Interface swaps in a nanobody against a GyrI-like protein

The target is a GyrI-like domain-containing protein from Blautia: MTAERRIVPLCFGPGWPEVPQAWGWHVRIIYLPPATIAASHYIGDDPELHANALIDNFVKERALEKVKPDLRCFGFNHPNPVDETGYHGYEAWVTIPADLEIPAPLEKKQFNGGLYAAHMISFGSFNEWDAFLEWIMKNKKYEFAGDLQDQEHMCGLMEEHLNFYNHIAHDVDLDHLQLDLLMPIRERKDNQNRDVGGG

The starting nanobody, numbered sequentially rather than by an antibody scheme: QVQLVESGGGLVQPGGRLRLSCAASGFTSIPFFMQWYRQSPGTERELVAAILSYGDRTDYGDSVKGRFTISRDNAKTTVYLEMNSLKPEDTATYYCSARSVHRAYWGRGTQVTVSS

Predicted structure:
């Protein structure tokens, strides 16, 4: 009952029901371009609910899709939970035109973009982070490229809410919500001269 | 269930060396990040060093670069902080931290005192 009332998406949250994986397990290599973003940050109970509500209201009130039709929405824990209570922080982003004035308490920030590994999940399948992190650790071509000192922003680990605008505009069922799990990556430096005959 | 237990702290003279250990247990999968933090009375916790659980990627706070080395044991559950050329300003409680995407975990800390 109480867990069913929590509005998603809850990234990194314990307690979500297991959702059978109906899709093949895939990782894509994508480039995220630099972007100006409006950020909403909340620390407390249900921080995803509060942070996302501010973003949703901003998008709707400004008709942001009319001035930024390619808008994208991201999120991450800031900070992570430290106990079983679930008390933590969450930061939600929406991309905006660089010159758009935004209202308090939203903050305008710059996202530098870069190369990412992306793994799509259905909403609720957040346990797939564990396999995704194992994948990058065993990957022979790519390695994790997040800033190890940037703990407040999960060292660059985040999620994207796919089809974000249409979901908020049409009250789409959570069972149909899809997310990309995202990690910053780079090519490994162990690419040596591949002409093994030229010893 | 999950535990991080620091050890190796103590009293040492300036210019001395210490090796801190962090034994991790109770994880169902290896945490992605392992870190050392420190805190002196009246200050905020400061990141000292970080290491990825599988790779050679490390990073250090500016005040300890070149003097401290973070490493891990391939026995899979222990992280070390090798501390050389210790200074009085390194006096602090040192905390081990482990992070999964779902939660951050902290040890109880170990005291390092560098007497001047």
């Amino acid at each position: 009952m109480t867990a069913e009332r929590r509005i998603v998406p809850l990234c990194f949250g314990p307690g979500w029901p297991e959702v059978p994986q109906a899709w093949g397990w895939h990782v894509r290599i994508i480039y995220l371009p630099p972007a100006t973003i409006a950020a909403s940050h909340y620390i407390g109970d249900d921080p995803e609910l509060h942070a996302n509500a501010l973003i949703d209201n901003f998008v709707k009130e400004r008709a942001l899709e009319k001035v930024k039709p390619d808008l994208r929405c991201f999120g991450f824990n800031h900070p992570n939970p430290v106990d079983e209570t679930g008390y933590h922080g969450y930061e939600a982003w929406v991309t905006i035109p660089a010159d758009l004035e935004i209202p308090a308490p939203l903050e305008k920030k710059q996202f530098n973009g870069g190369l990412y590994a992306a793994h799509m999940i259905s909403f609720g399948s957040f346990n797939e982070w564990d396999a995704f992190l194992e994948w990058i650790m065993k990957n022979k071509k790519y390695e994790f490229a997040g800033d190890l000192q940037d703990q407040e922003h999960m060292c660059g680990l985040m999620e994207e809410h796919l089809n974000f605008y249409n979901h908020i505009a049409h009250d789409v069922d959570l069972d149909h919500l899809q997310l990309d799990l995202l990690m910053p990556i780079r090519e490994r430096k162990d690419n040596q001269n591949r002409d093994v005959g030229g010893g | 269930q999950v535990q991080l237990v620091e050890s190796g702290g103590g009293l040492v003279q300036p210019g001395g060396r210490l090796r801190l250990s962090c034994a991790a247990s109770g994880f169902t999968s290896i945490p992605f990040f392992m870190q050392w933090y420190r805190q002196s009375p009246g200050t905020e916790r400061e990141l000292v060093a970080a290491i990825l659980s599988y790779g050679d990627r490390t990073d250090y706070g500016d005040s300890v670069k070149g003097r401290f080395t973070i490493s891990r044991d391939n026995a899979k559950t222990t992280v070390y902080l090798e501390m050389n050329s210790l200074k009085p300003e390194d006096t602090a409680t040192y905390y081990c931290s482990a992070r999964s995407v779902h939660r951050a975990y902290w040890g109880r800390g170990t005291q390092v005192t560098v007497s001047s």

Every structure and every effect on binding described here comes from computation, not from experiment.

1. What do L52F and R57L do in the binder's CDR2? Prediction: The variant ranks far worse than the starting design, the first incumbent. Leu52 normally rests on target Phe144 and Leu148, while Arg57 hydrogen-bonds to the backbone of target Phe144 and Gly146. The variant has no reliable pose. A leucine side chain cannot make those bonds, and phenylalanine may crowd position 52.

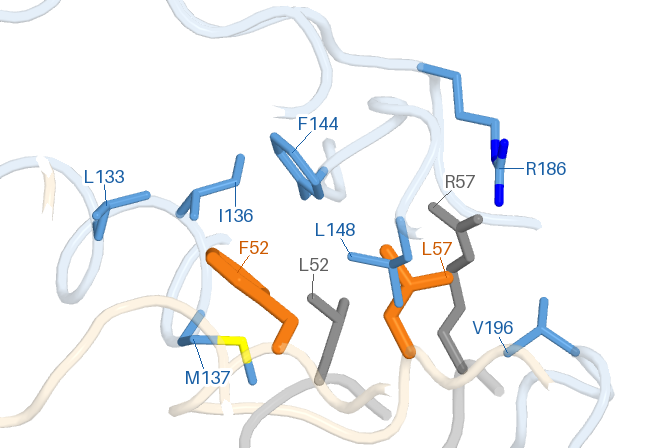
R57L and L52F near target Phe144, Leu148 and Arg186, with old side chains gray, new ones orange and target residues blue. In every panel, a dashed line is a polar contact in that particular model; the discussion ignores those that don't recur across predictions.

2. How does CDR1 respond to F32L and F33I? Prediction: Computed affinity decreases. The binder's two phenylalanines cover a hydrophobic target patch that includes Leu133, Met137, Phe144, Leu148 and Leu157. Smaller aliphatic side chains may fill it less well, though the variant's placement is too uncertain to tell.

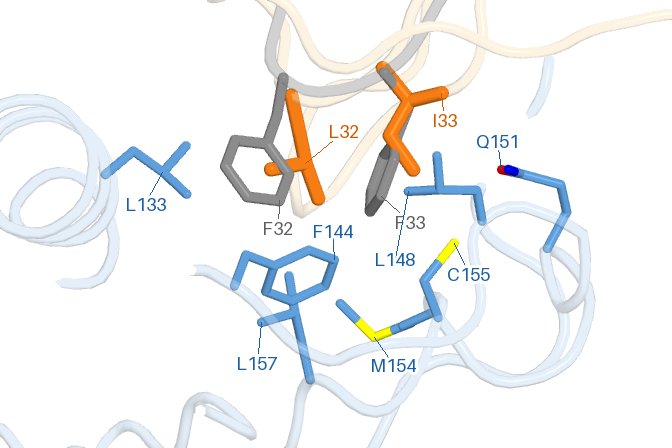
F33I and F32L beside target Leu133, Phe144, Leu148 and Leu157.

3. What if F32L comes with R57Y and R99I? Prediction: Modelled binding is greatly reduced, and no dependable complex emerges. The swaps remove the binder's Phe32 ring along with two hydrogen-bonding arginines: Arg57, which reaches the target backbone, and Arg99, which reaches target Gln151. Their separate costs are unknown.

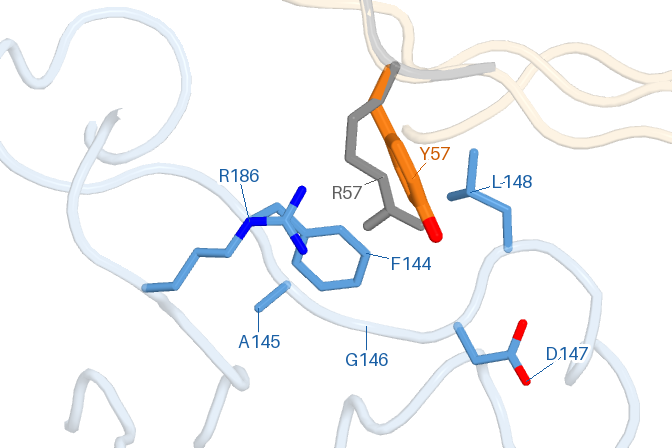
R57Y laid onto the incumbent's pose, near target Phe144, Gly146 and Arg186.

4. Does T58A alone make a difference? Prediction: It ranks worse. Thr58 in CDR2 only grazes target Leu148, and alanine makes no lasting contact. Farther off, binder Phe32 trades target Ile136 for Leu157, and binder Phe33 loses target Phe144 and Leu157, so the effect may be indirect.

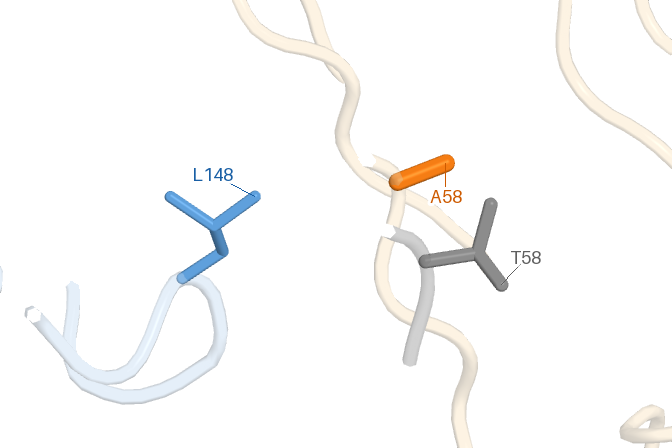
T58A beside target Leu148.

5. What comes of pairing I51Y with D59M? Prediction: Expected affinity decreases sharply, and the binder cannot be placed with confidence. In CDR2, Asp59 hydrogen-bonds to target Gln149, a role methionine is ill suited to. Binder Ile51 has no stable target contact, so a bulky tyrosine there might disturb the nanobody itself.

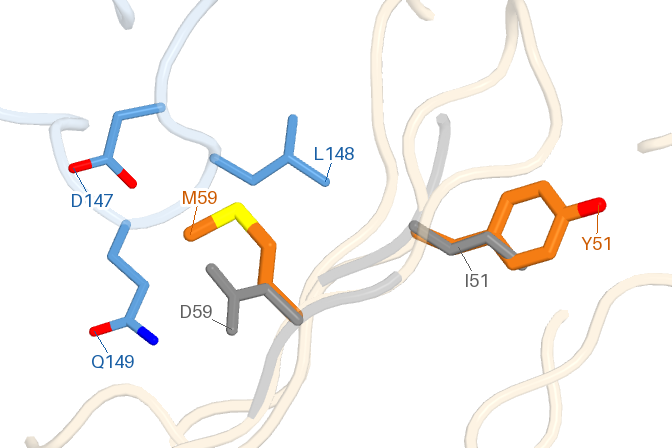
D59M and I51Y overlaid on the incumbent's pose, near target Asp147, Leu148 and Gln149.

6. How do R57F and D59L fare together? Prediction: The pair is predicted to be very harmful. Binder Arg57 lies near target Arg186, and binder Asp59 near target Asp147. Hydrophobic replacements remove these like-charge pairings but also the side-chain hydrogen bonds, which may matter more. No trustworthy pose is available to check this.

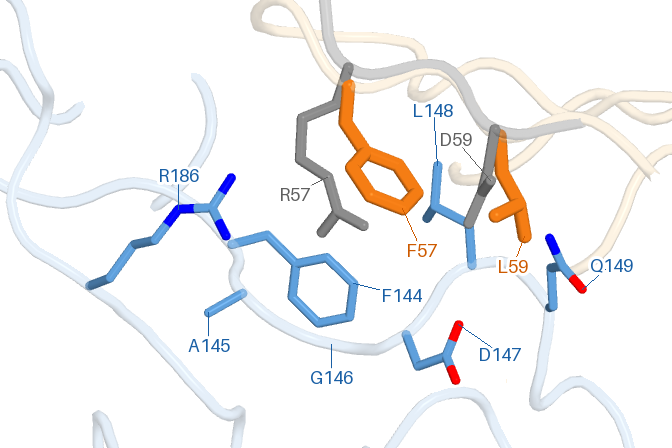
R57F and D59L on the incumbent's pose, with target Asp147, Leu148, Gln149 and Arg186.

7. What about A50G with D59R? Prediction: This variant ranks far worse, and its position on the target is unresolved. Arginine might seem a match for target Asp147, but it replaces the short side chain that bonds to target Gln149. Binder Ala50 just brushes target Leu148, and glycine there may loosen CDR2.

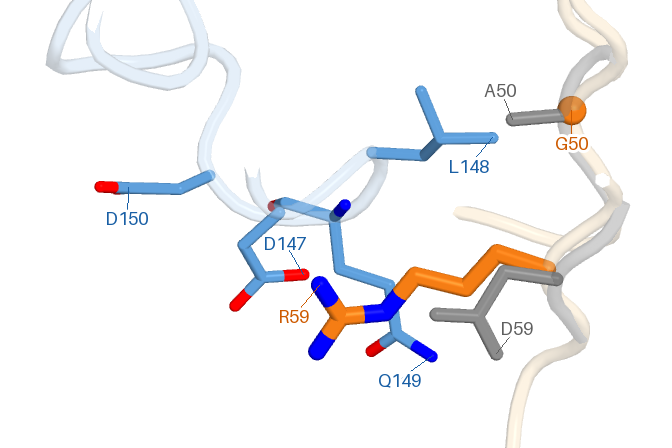
D59R and A50G set on the incumbent's pose, near target Asp147, Leu148, Gln149 and Asp150.

8. What happens with D59N and V101P? Prediction: Modelled binding is improved, and the variant becomes the incumbent. In CDR3, Pro101 keeps valine's contacts with target Trp129 and Met154, adding target Leu157 and a backbone hydrogen bond to target Asn77. Binder Asn59 sheds the charge near target Asp147 but loses the bond to Gln149 as the pose shifts. Proline may steady the loop against this hydrophobic surface, though neither swap is tested alone.

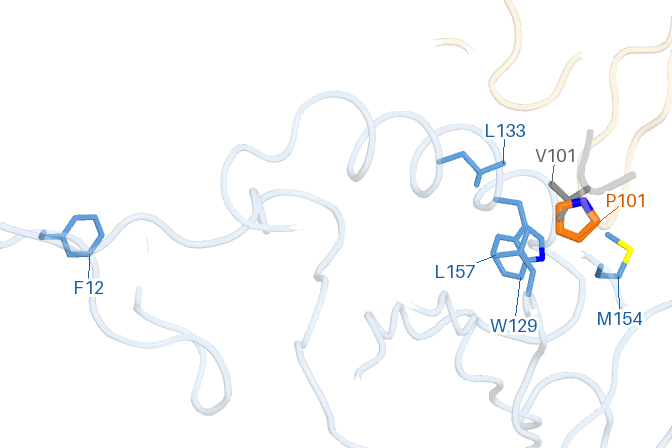
V101P among target Trp129, Leu133, Met154 and Leu157.

9. Where do N59K and P101Y lead? Prediction: Computed affinity decreases steeply. Binder Asn59 lies against target Leu148 and Gln149, and binder Pro101 against target Trp129, Met154 and Leu157. Both replacements are larger and may not fit, but the variant yields no credible pose to examine.

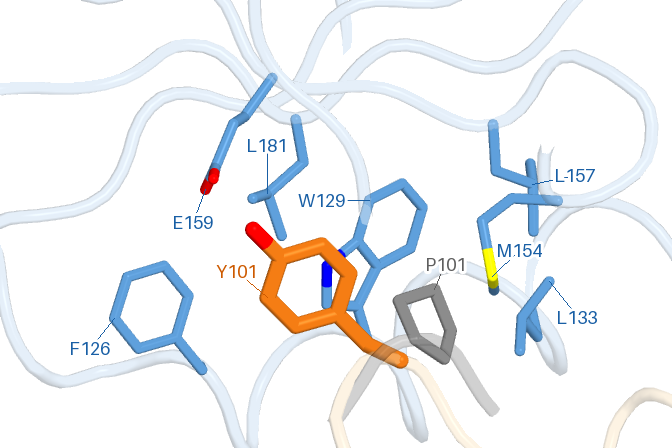
P101Y superimposed on the incumbent's pose, near target Phe126, Trp129, Met154 and Leu157.

10. What is the effect of F32R and S53F? Prediction: The design ranks far worse and lacks a well-defined pose. Arginine puts a charge where binder Phe32 meets target Leu133, Ile136, Met137 and Phe144, and burying it there is probably costly. Binder Ser53 only skims target Met137 and may have no room for a ring.

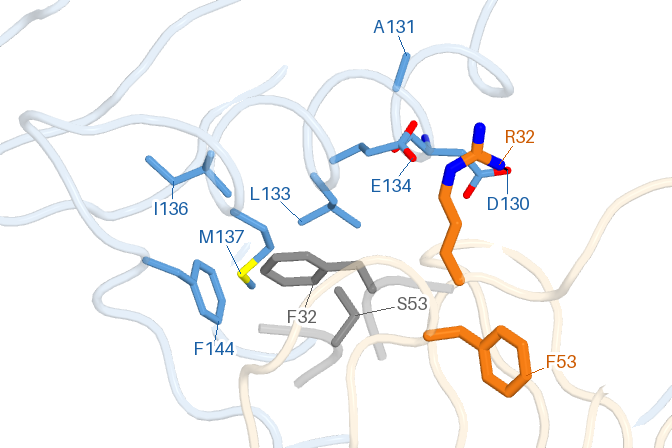
F32R and S53F near target Leu133, Ile136, Met137 and Phe144.

11. How does N59D with H102L compare? Prediction: It ranks better, and both swaps are carried forward. In a shifted pose, the restored Asp59 and the backbone of binder Tyr60 again hydrogen-bond to target Gln149, while binder Pro101 loses target Met154 and Leu157. Leu102, like histidine, touches target Phe126 and Trp129, and its nonpolar side chain may suit those rings better. Either swap could account for the gain.

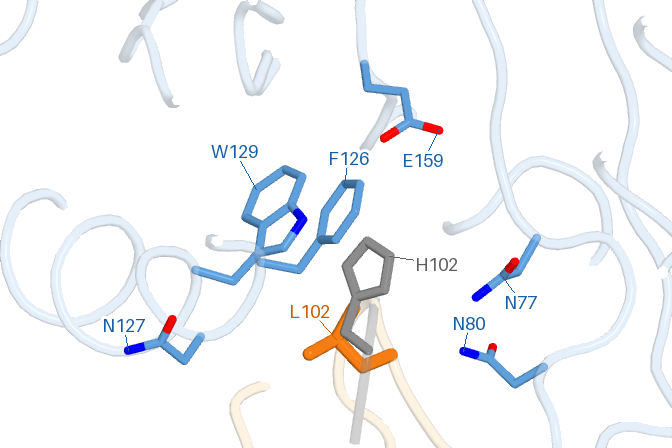
H102L beside target Asn80, Phe126 and Trp129.

12. What does A104T do by itself? Prediction: Expected affinity increases, so Thr104 joins the incumbent. This CDR3 position keeps its backbone hydrogen bond to target Pro81 and now hydrogen-bonds to target Asn80, which alanine merely touches. Asn80 also gains a bond from binder Arg103 while losing those from binder Arg99 and Pro101. The new hydroxyl plausibly suits this polar loop.

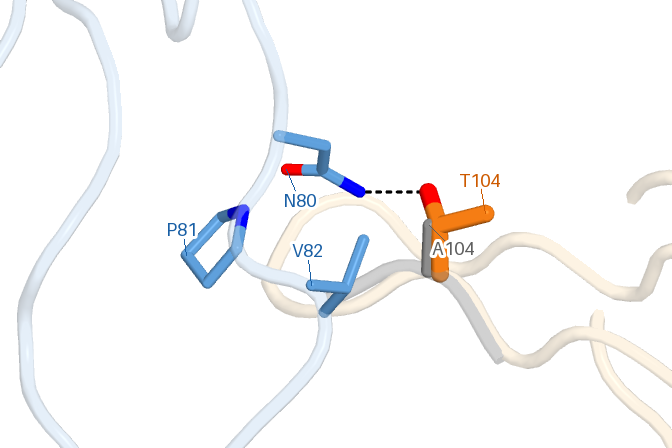
A104T next to target Asn80, Pro81 and Val82.

13. And R103I combined with T104K? Prediction: Modelled binding is strongly reduced, with no convincing pose. Binder Arg103 lies along target Val82 and Asp83 and forms a salt bridge with Glu84, which isoleucine cannot do. Lysine may also be too long to reproduce threonine's bond to target Asn80.

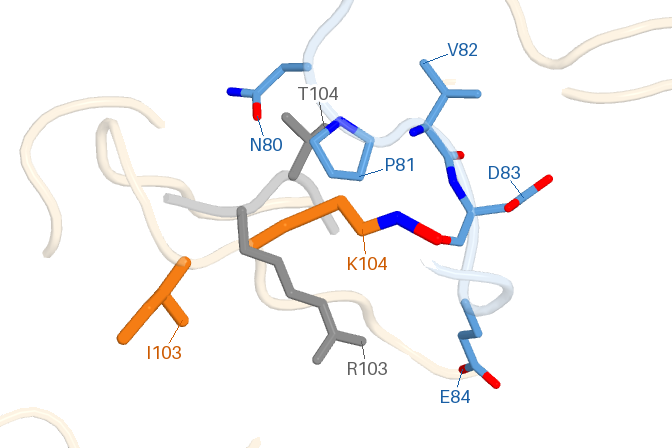
R103I and T104K along the target loop from Asn80 to Glu84.

14. What follows from F32G, D59K and L102I? Prediction: Together they are predicted to be very harmful, leaving the complex poorly defined. Glycine takes the binder's Phe32 ring out of the hydrophobic patch, lysine replaces a partner of target Gln149, and isoleucine alters the branching beside target Phe126. Any of these could contribute.

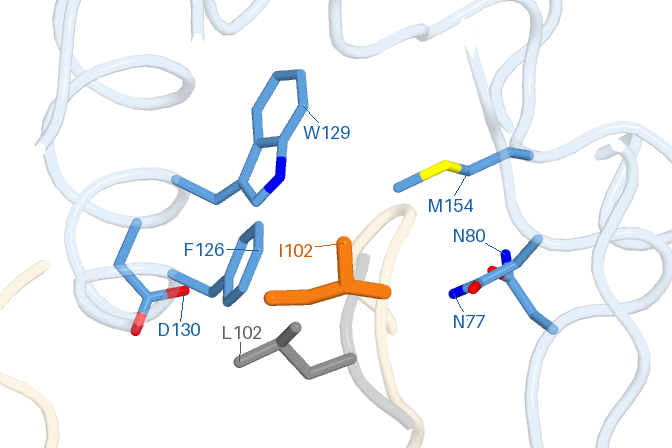
L102I near target Asn80, Phe126 and Trp129.

15. How do Y54I and D59T affect the design? Prediction: It ranks far worse. Ile54 in CDR2 retains tyrosine's contact with target Met137, but Thr59 holds neither target Leu148 nor Gln149. Binder Phe32 and Phe33 also lose target Ile136 and Leu157, respectively. These losses may outweigh a regained contact between binder Leu102 and target Trp129.

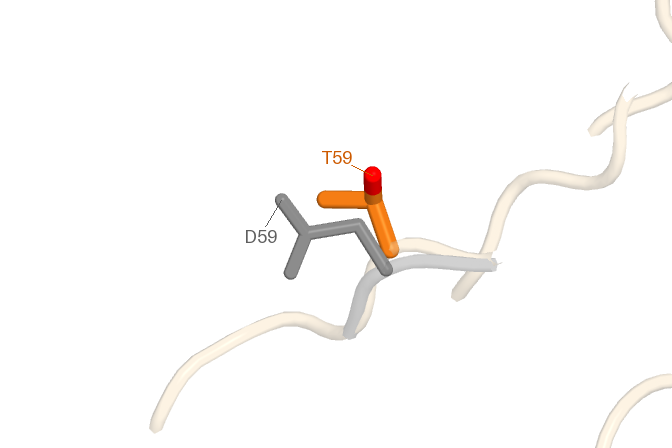
D59T with the old binder laid onto the new pose, and no target residue near enough to draw.

16. What results from T58A, R99F and S100T? Prediction: Computed affinity increases, making this the incumbent. Binder Phe99 exchanges arginine's hydrogen bond to target Gln151 for packing against Gln151 and Met154. Binder Thr100 keeps the backbone bond to target Asn80, and Ala58 has no persistent contact. The pose shifts, bringing binder Ser29 to target Asp130 and binder Pro31 to target Trp16, at some cost to the packing of binder Phe32 and Phe33. Since T58A alone ranks worse in an earlier background, the CDR3 swaps are the likelier source of the gain.

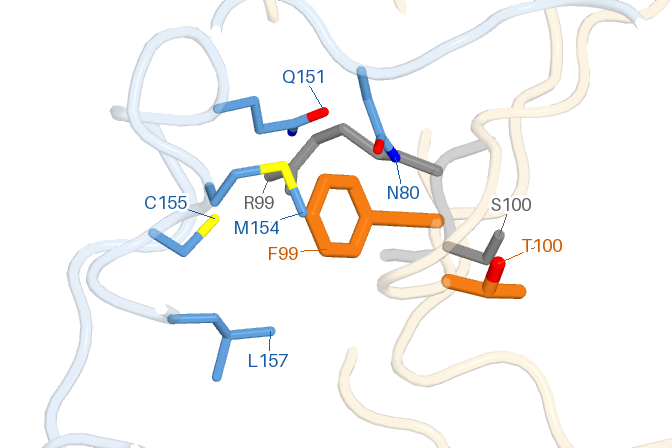
R99F and S100T near target Asn80, Gln151 and Met154.

17. What do L52I and P101G bring? Prediction: Modelled binding is reduced. Binder Pro101 sits against target Trp129, Leu133 and Leu157, whereas glycine makes only glancing contacts and probably leaves the loop more flexible. Binder position 52 also switches from target Leu148 to Met137, so the cost may be shared.

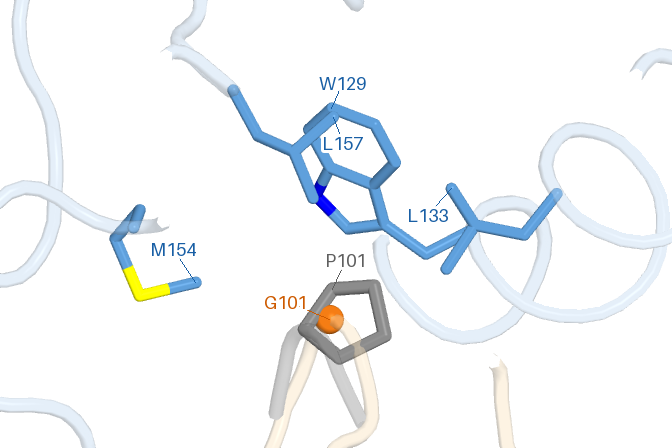
P101G with target Trp129, Leu133, Met154 and Leu157.

18. How does a variant with R57G, D59F and F99I perform? Prediction: It ranks worse, and the incumbent stays. Binder Phe59 lies against target Leu148 and Gln149, but Gly57 gives up arginine's bonds to the target backbone, and Ile99 keeps target Gln151 without Met154. The shifted pose also breaks binder Ser29's bond to target Asp130. The new ring apparently does not make up for these losses.

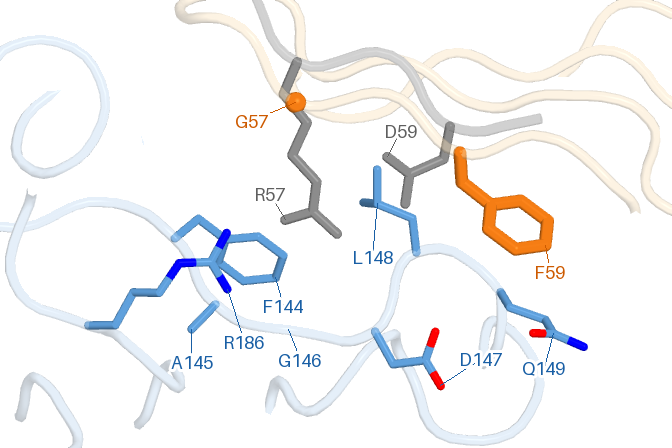
R57G and D59F near target Phe144, Gly146, Leu148 and Gln149.

The best design overall is variant 16, which carries T58A, R99F, S100T, V101P, H102L and A104T, with Asp59 restored. It ranks far better than the start and has a confidently predicted interface.

Its sequence is: QVQLVESGGGLVQPGGRLRLSCAASGFTSIPFFMQWYRQSPGTERELVAAILSYGDRADYGDSVKGRFTISRDNAKTTVYLEMNSLKPEDTATYYCSAFTPLRTYWGRGTQVTVSS

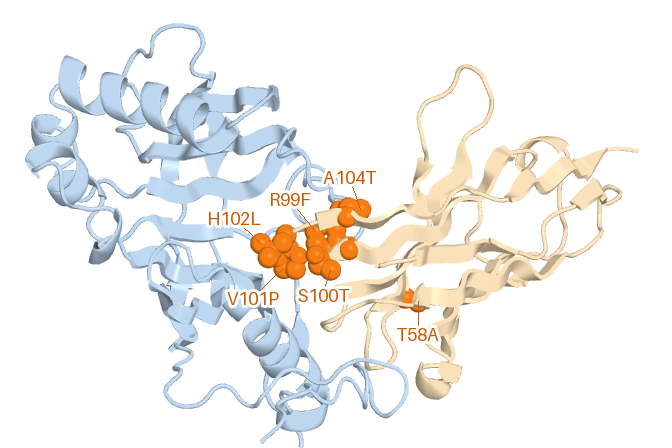
The whole final complex, with the target pale blue, the binder pale orange and side chains that differ from the start as orange spheres.

What does this target want from a binder? The predictions favor a hydrophobic center. Aromatic Phe32 and Phe33 in the binder cover target Leu133, Phe144, Leu148 and Leu157. In CDR3, aromatic Phe99, compact Pro101 and aliphatic Leu102 extend that cover to target Met154, Trp129 and Phe126, although each arrives alongside other swaps. In the final model, CDR1 and framework residues also gather around target Trp16.

Around this center, the predictions favor polar partners for the target's loops. Binder Arg57 bonds to the backbone of target Phe144 and Gly146, and binder Arg103 pairs with target Glu84. Binder Thr104 offers target Asn80 a small hydrogen-bonding side chain, the only gain traced to a single swap. At binder position 59, only aspartate and asparagine appear in favored designs, although the side-chain bond to target Gln149 is absent from the final model.

The predictions disfavor shrinking or charging binder position 32, replacing Arg57 or Arg103, putting hydrophobic or positive side chains at 59, and using glycine or tyrosine at 101. These cautions all come from combined swaps, so they apply more firmly to the combinations than to any one position.